# Mutating a minibinder against a Bacteroidota DUF1292 domain-containing protein

Target sequence: MSTYADLAVGRYYLITENQGEELILVQPMMETSLAIFSILHDAGEEITYWRKKTDPIAEILEELSDEEALAYELMFDEDEADEDWEDD

Starting binder: DVDSVLRQLENFLKMKVERFKRKYKGKKDSKKREKAKEKLKEKLGKIVEESYLFVLAENKEDFDDPEEIEELKKRFMRVYNRAIKLLEEQ

Structure prediction before any mutation:
Amino acid sequence: MSTYADLAVGRYYLITENQGEELILVQPMMETSLAIFSILHDAGEEITYWRKKTDPIAEILEELSDEEALAYELMFDEDEADEDWEDD
Amino acid sequence: DVDSVLRQLENFLKMKVERFKRKYKGKKDSKKREKAKEKLKEKLGKIVEESYLFVLAENKEDFDDPEEIEELKKRFMRVYNRAIKLLEEQ
Repeated sequence: MSTYADLAVGRYYLITENQGEELILVQPMMETSLAIFSILHDAGEEITYWRKKTDPIAEILEELSDEEALAYELMFDEDEADEDWEDD
Repeated sequence: DVDSVLRQLENFLKMKVERFKRKYKGKKDSKKREKAKEKLKEKLGKIVEESYLFVLAENKEDFDDPEEIEELKKRFMRVYNRAIKLLEEQ
């Protein structure tokens, strides 16, 4: 079974955290010895969160290449902060 | 380790500041820019606070002394303040 320890900082991953859940695009940004700080990219929004490296991941569907990651980053570029009324 | 986390946090904050400056390049007098800047400062502040609390909790065995806890907090705040200073500069 995969865990967050399997994710590398600076890479993009398509994962499901729990079986039957929708696929999410996650980008680890920082890590401690026991935890990883990640960005969840949801419809152009960035949701940041911490997980323990021991936290399970039901499936790591894909690790994006550097080229694919750049393309996604450009597509997800946040434009209007004044339209963003909520969220972490 | 703490030093590694602080370096990664500073890099993350600077990346967000640089992205903001690029997005609003040439739009200095925009009310939209000022609103976005304040929102960014709030988001970065929350990220810094969460990172500090997580590091403290992960290493609570090493931070039993209130003076050490306060020093750790100051180190995180210095990272935040440097990023905000960059954000406020032209």

All structures and effects here were computed, not measured by experiment.

## The target's T32–L34 loop and neighbouring strands

F12M+V55Q+E58K yielded a binder predicted to grip the target less firmly than the starting design. Originally, F12 in helix 1 rested on target M29 and F37. In helix 2, V55 grazed target T32, while E58 hydrogen-bonded to T32, S33 and the L34 backbone. Lysine cannot accept such bonds, but no reliable pose emerged to show what happened.

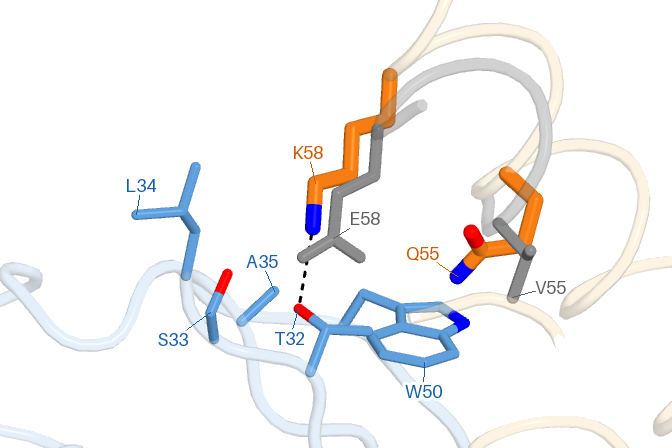
E58K and V55Q near target T32–A35 and W50, with old side chains gray, new ones orange and target residues blue. The close-ups each come from a single predicted structure, whose polar contacts are dashed; the text goes by what most predictions agree on, which may be fewer bonds.

As a result of K25R+S51A, much predicted affinity was gained, making this the current lead. Loop position 25 made no lasting contact either way. In helix 2, S51 had only brushed target M30 and W50, whereas A51 packed against W50, and binder E50 gained packing and a hydrogen bond there. Removing a hydroxyl from this nonpolar spot probably helped.

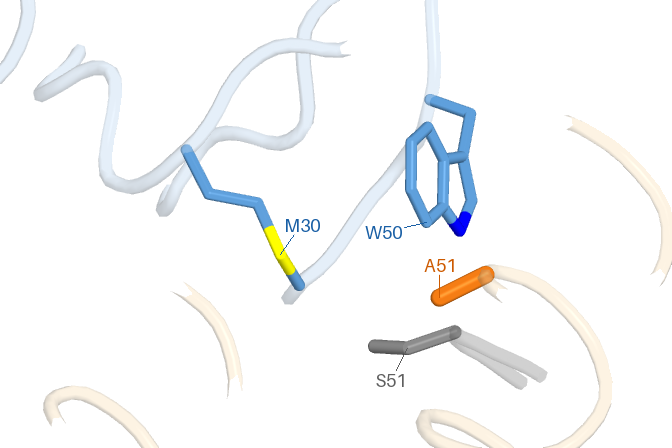
S51A beside target M30 and W50.

Mutant R19I+K32L+I47Y showed diminished predicted binding. I19 gave up the salt bridge to target E46 and touched E73, while position 32 stayed off the interface. Y47 left target F37 for M29, I39 and T48, hydrogen-bonding to E46. Its bulk may have driven the accompanying shift, which pulled binder L9, F12 and M15 off hydrophobic partners.

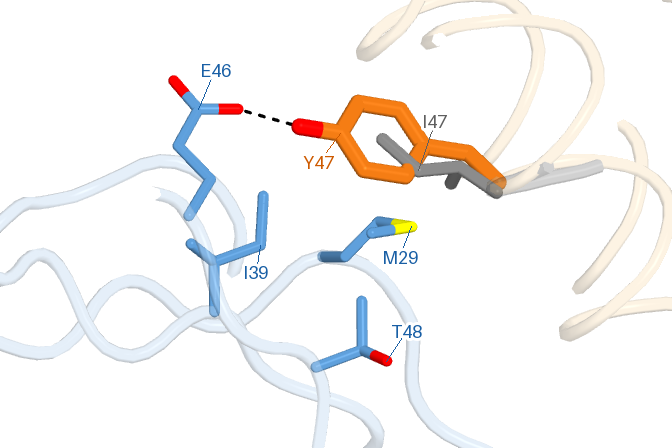
I47Y near target M29, I39, E46 and T48, with the old binder overlaid on the new pose.

Binding-wise, the R19V+F54W+E58N variant was predicted to be about unchanged, and the lead stayed. In a different pose, V19 lacked the bridge to target E46 and N58 lost the loop hydrogen bonds. W54 kept phenylalanine's contacts with target A35 and W50 and added M30, T32, I36 and F37, so the larger ring may have compensated.

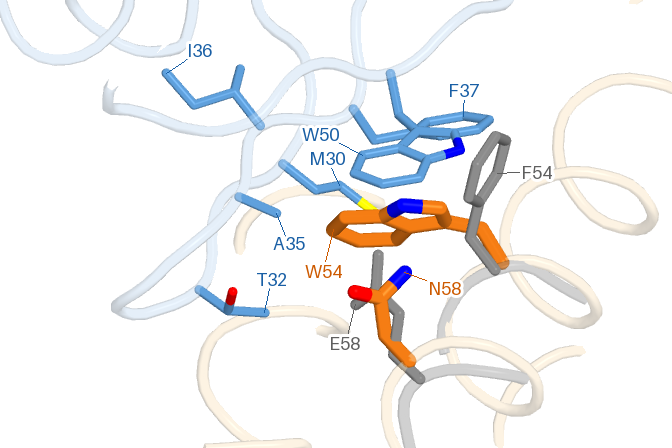
F54W and E58N near target M30, T32, A35–F37 and W50, with the old binder overlaid on the new pose.

Carrying I47P+E50N+E58D, the binder was expected to attach far less firmly. No convincing pose remained. The replaced residues had held target F37, W50 and the T32–L34 loop, respectively. Proline tends to break helices, and aspartate may be too short to reach that loop.

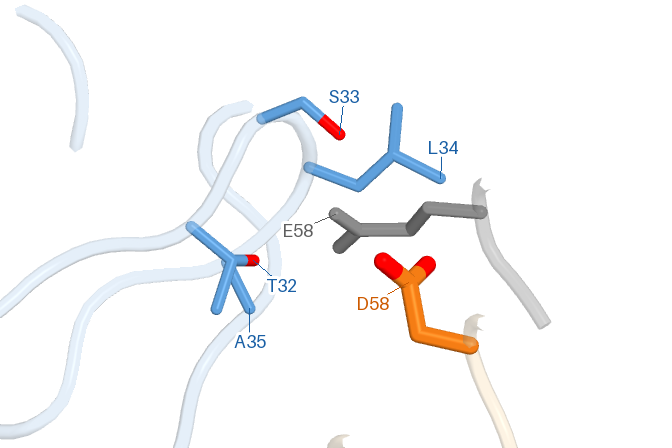
E58D beside target T32, S33, L34 and A35.

V5T+E50S+F54W was predicted to be strongly beneficial and became the current lead. As the pose shifted, position 5 moved from target T32 to M30, with threonine's hydroxyl allowing a hydrogen bond to the E31 backbone. S50 preserved both packing and hydrogen bonding to target W50, and W54 added K52 to its A35 and W50 contacts. Binder Q8, A51 and V55 also gained packing, so the credit cannot be assigned to one mutation.

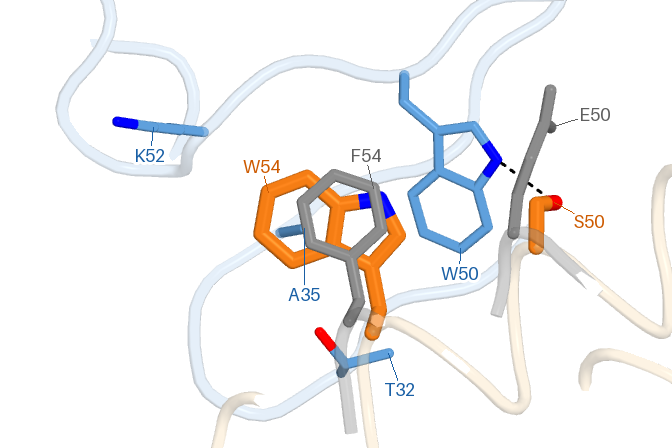
F54W and E50S near target T32, A35, W50 and K52.

## Helix 1 and the target's M29–E31 strand

Q8S+K46G+S50K yielded a binder modelled to grip much less firmly than the current lead. S8 kept glutamine's hydrogen bond to the target E31 backbone but no longer reached V9 or M30. K50 abandoned target W50 for F37, and the shifted binder lost packing through F12 and M15. Binder position 46 had no steady contact, though glycine could loosen helix 2.

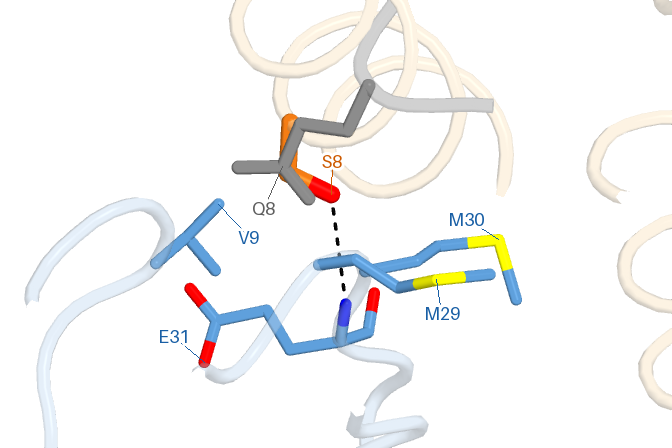
Q8S beside target V9, M29, M30 and E31.

With Q8M+F12M+M15D, much predicted affinity was lost, and no pose could be trusted. Q8 had hydrogen-bonded to target E31, F12 had covered M29, F37 and I39, and M15 had leaned on M29. Removing a polar amide and an aromatic ring while putting charge beside methionine plausibly spoiled this patch.

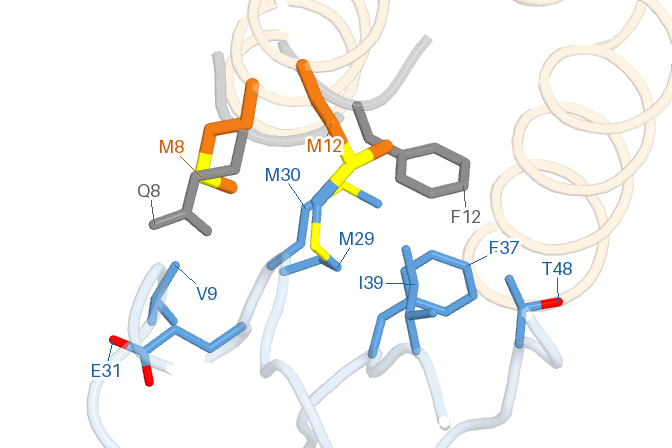
F12M and Q8M near target V9, M29–E31, F37, I39 and T48.

Mutant R19K+K23R roughly preserved predicted binding and was not carried forward. K19 retained the salt bridge to target E46 but lost packing on F76. Where K23 had scarcely reached target E80, R23 formed a salt bridge and also touched D84. The pose shifted, and the extra charge pair brought no evident net benefit.

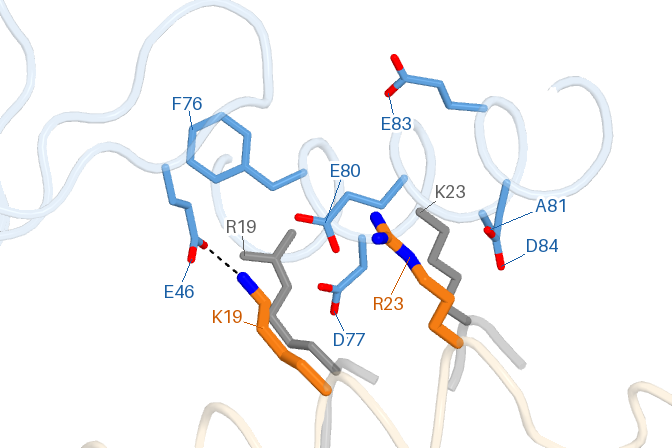
R19K and K23R near target E46, F76, D77, E80, A81, E83 and D84.

Binding-wise, the L9I+W54F+E58I variant was predicted to be severely impaired. The binder docked differently, with position 9 moving from target M30 to M29. F54 lost target K52 but added M30 and F37, and I58 merely packed against T32. Losing glutamate's hydrogen bonds probably mattered, this time without the larger ring at 54.

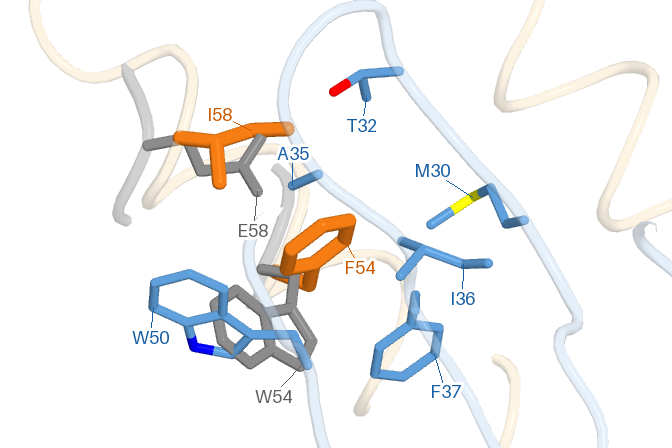
W54F and E58I near target M30, T32, A35–F37 and W50, with the old binder overlaid on the new pose.

Carrying F12M+E58R, the binder was expected to attach much less firmly. No credible pose was found. Methionine lacks the flat face that had covered target M29, F37 and I39, and arginine cannot replace glutamate as a hydrogen-bond acceptor at the target loop. Either could explain the result.

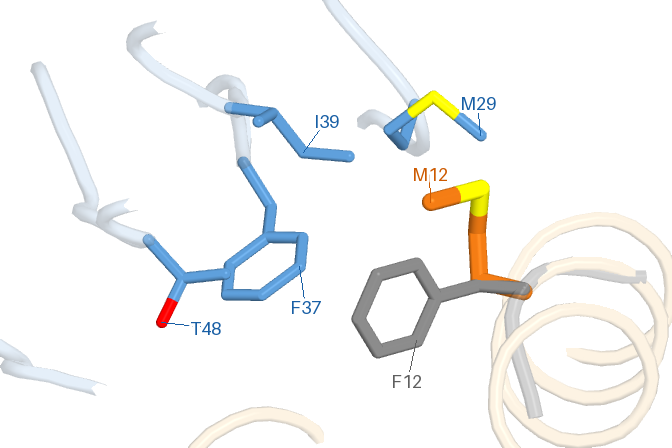
F12M near target M29, F37, I39 and T48, with the mutant overlaid on the earlier design's pose.

K23R+E58A was predicted to be strongly detrimental. In a different pose, R23 lay against target L74 rather than near E80, and A58 held nothing steadily. Since K23R had been tolerated alongside R19K, losing E58's bonds to the target loop was the likelier cause.

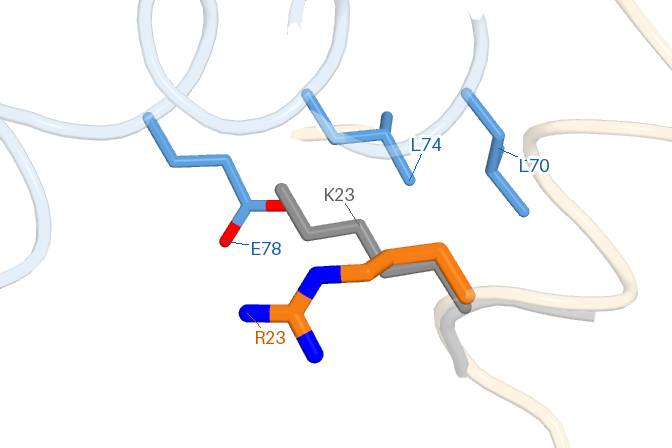
K23R near target L70, L74 and E78, with the old binder overlaid on the new pose.

S4R+G26N+I47V yielded a binder predicted to grip more firmly, and it became the current lead. S4 had made no steady contact, but R4 formed a salt bridge with target E31, despite lying near the like-charged K53. V47 kept isoleucine's contact with target F37, and loop position 26 stayed clear. The new bridge was a plausible contributor, though it was never tested alone.

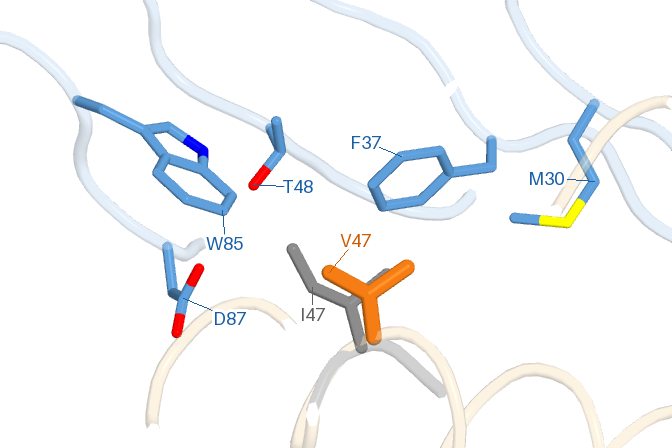
I47V near target M30, F37, T48, W85 and D87.

## The target's F37 patch and acidic tail

As a result of F12S+S50D, predicted affinity fell sharply. F12 had by now spanned target M29, F37, I39, T48 and W85. Of these, S12 kept only M29, adding a hydrogen bond to its backbone. D50 left target W50 for F37 and T48. New polar contacts in the shifted pose apparently could not replace the lost packing.

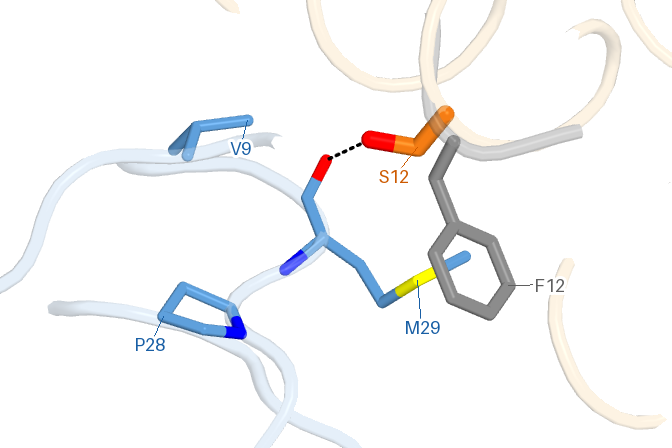
F12S near target V9, P28 and M29, with the old binder overlaid on the new pose.

Mutant L9A+F12L+E58M showed greatly diminished predicted binding. In another pose, A9 still touched target M30. L12 held M29 and I39 and added Q27, but lost F37, T48 and W85, while M58 formed none of glutamate's hydrogen bonds. Hydrophobicity alone seemed insufficient at these positions.

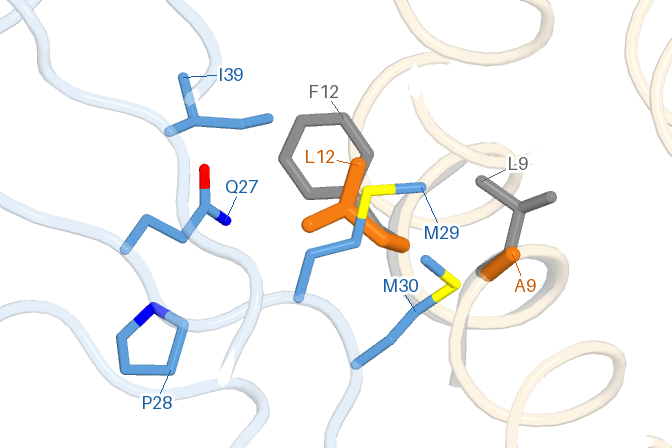
F12L and L9A near target Q27–M30 and I39, with the old binder overlaid on the new pose.

Binding-wise, the F12S+R19H+A36R variant was predicted to be badly impaired. S12 again held only target M29, and the pose shifted. H19 traded the bridge to target E46 for hydrogen bonds to D66 and E73. Previously unengaged position 36 gained a bridge to target D77, while binder R22 lost its own. As before, polar gains seemingly failed to offset the missing ring.

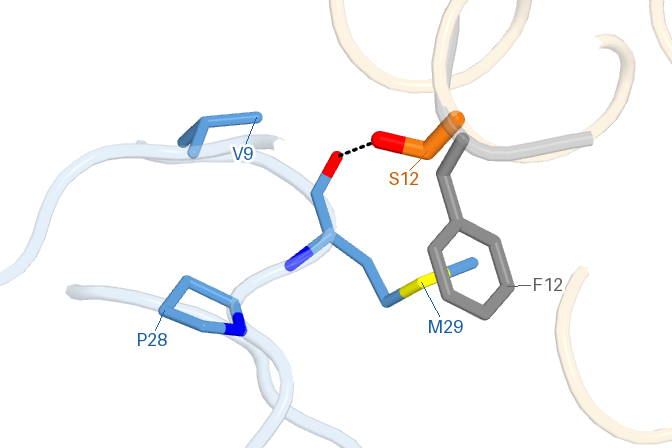
F12S beside target V9, P28 and M29, with the old binder overlaid on the new pose.

Carrying Q8L+K39M+E58T, the binder was expected to attach far less firmly, and it found no dependable pose. Binder K39 had only skimmed target E83. The likelier losses were Q8's hydrogen bond to the target E31 backbone, which leucine's side chain cannot make, and E58's reach to the target loop.

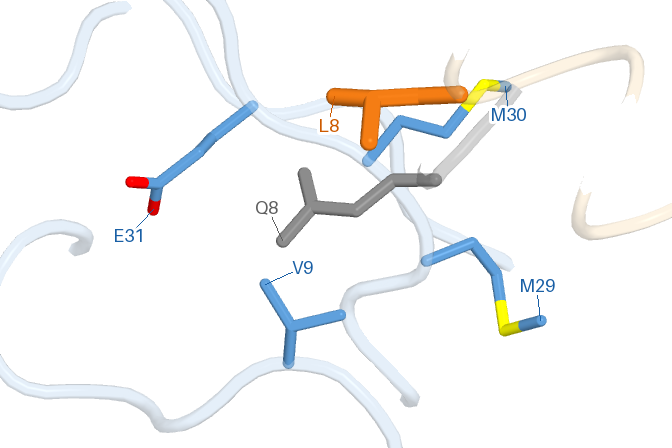
Q8L beside target V9, M29, M30 and E31.

K39M+L44R was predicted to be detrimental. In helix 2, M39 picked up target W85, but R44 lost leucine's packing on that ring, and binder K16 and K43 lost contacts with it too. Two new salt bridges to the acidic tail did not compensate, suggesting that position 44 suited a nonpolar residue.

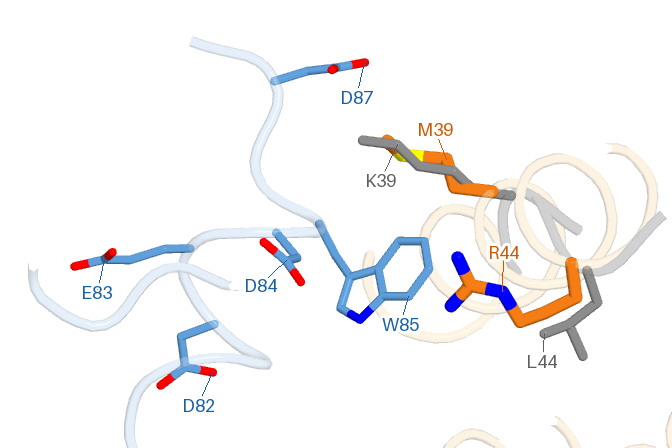
K39M and L44R near target D82–W85 and D87.

K16W+A36Q+L40Y yielded a binder predicted to grip less firmly. W16 replaced the salt bridge to target E46 with a hydrogen bond and packed on T48 instead of W85. Y40 lost leucine's contact with target W85, and position 36 remained unengaged. The bulkier rings may have caused the shift that also separated binder K43 from W85.

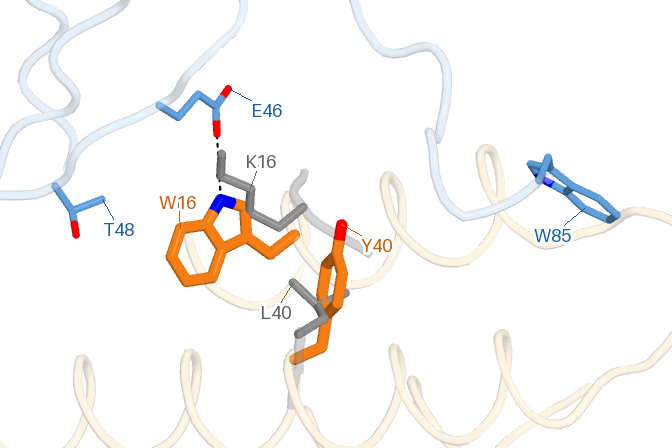
K16W and L40Y near target E46, T48 and W85.

## The whole interface

The best design carried S4R+V5T+K25R+G26N+I47V+E50S+S51A+F54W and was predicted to bind far better than the start, with a confidently modelled interface.

Final binder: DVDRTLRQLENFLKMKVERFKRKYRNKKDSKKREKAKEKLKEKLGKVVESAYLWVLAENKEDFDDPEEIEELKKRFMRVYNRAIKLLEEQ

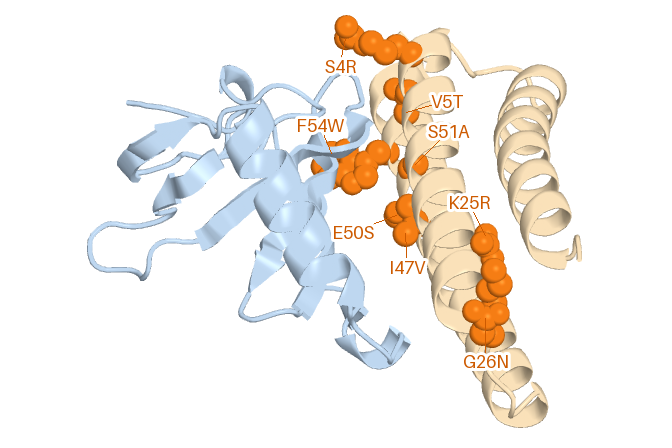
The final complex, with the target pale blue, the binder pale orange and side chains differing from the start as orange spheres.

Every mutant combined mutations, so preferences at single positions remain inferences. The predictions favor phenylalanine at binder 12, supported by L9 and M15, over the target's M29, M30 and F37 surface, with a modest aliphatic residue at 47. Around target W50, they favor serine at 50, alanine at 51 and tryptophan at 54, while leucines at 40 and 44 suit target W85.

Among polar contacts, they favor glutamate at 58 for the target's T32–L34 loop, and T5 and Q8 for its E31 backbone. Positive residues at 4, 16 and 19 complement target E31 and E46.

They argue against replacing F12, putting proline or tyrosine at 47, and trading hydrophobic packing for extra salt bridges. Replacing E58 also looks risky: only one such mutant held level, with N58 and a newly added W54 in a different pose.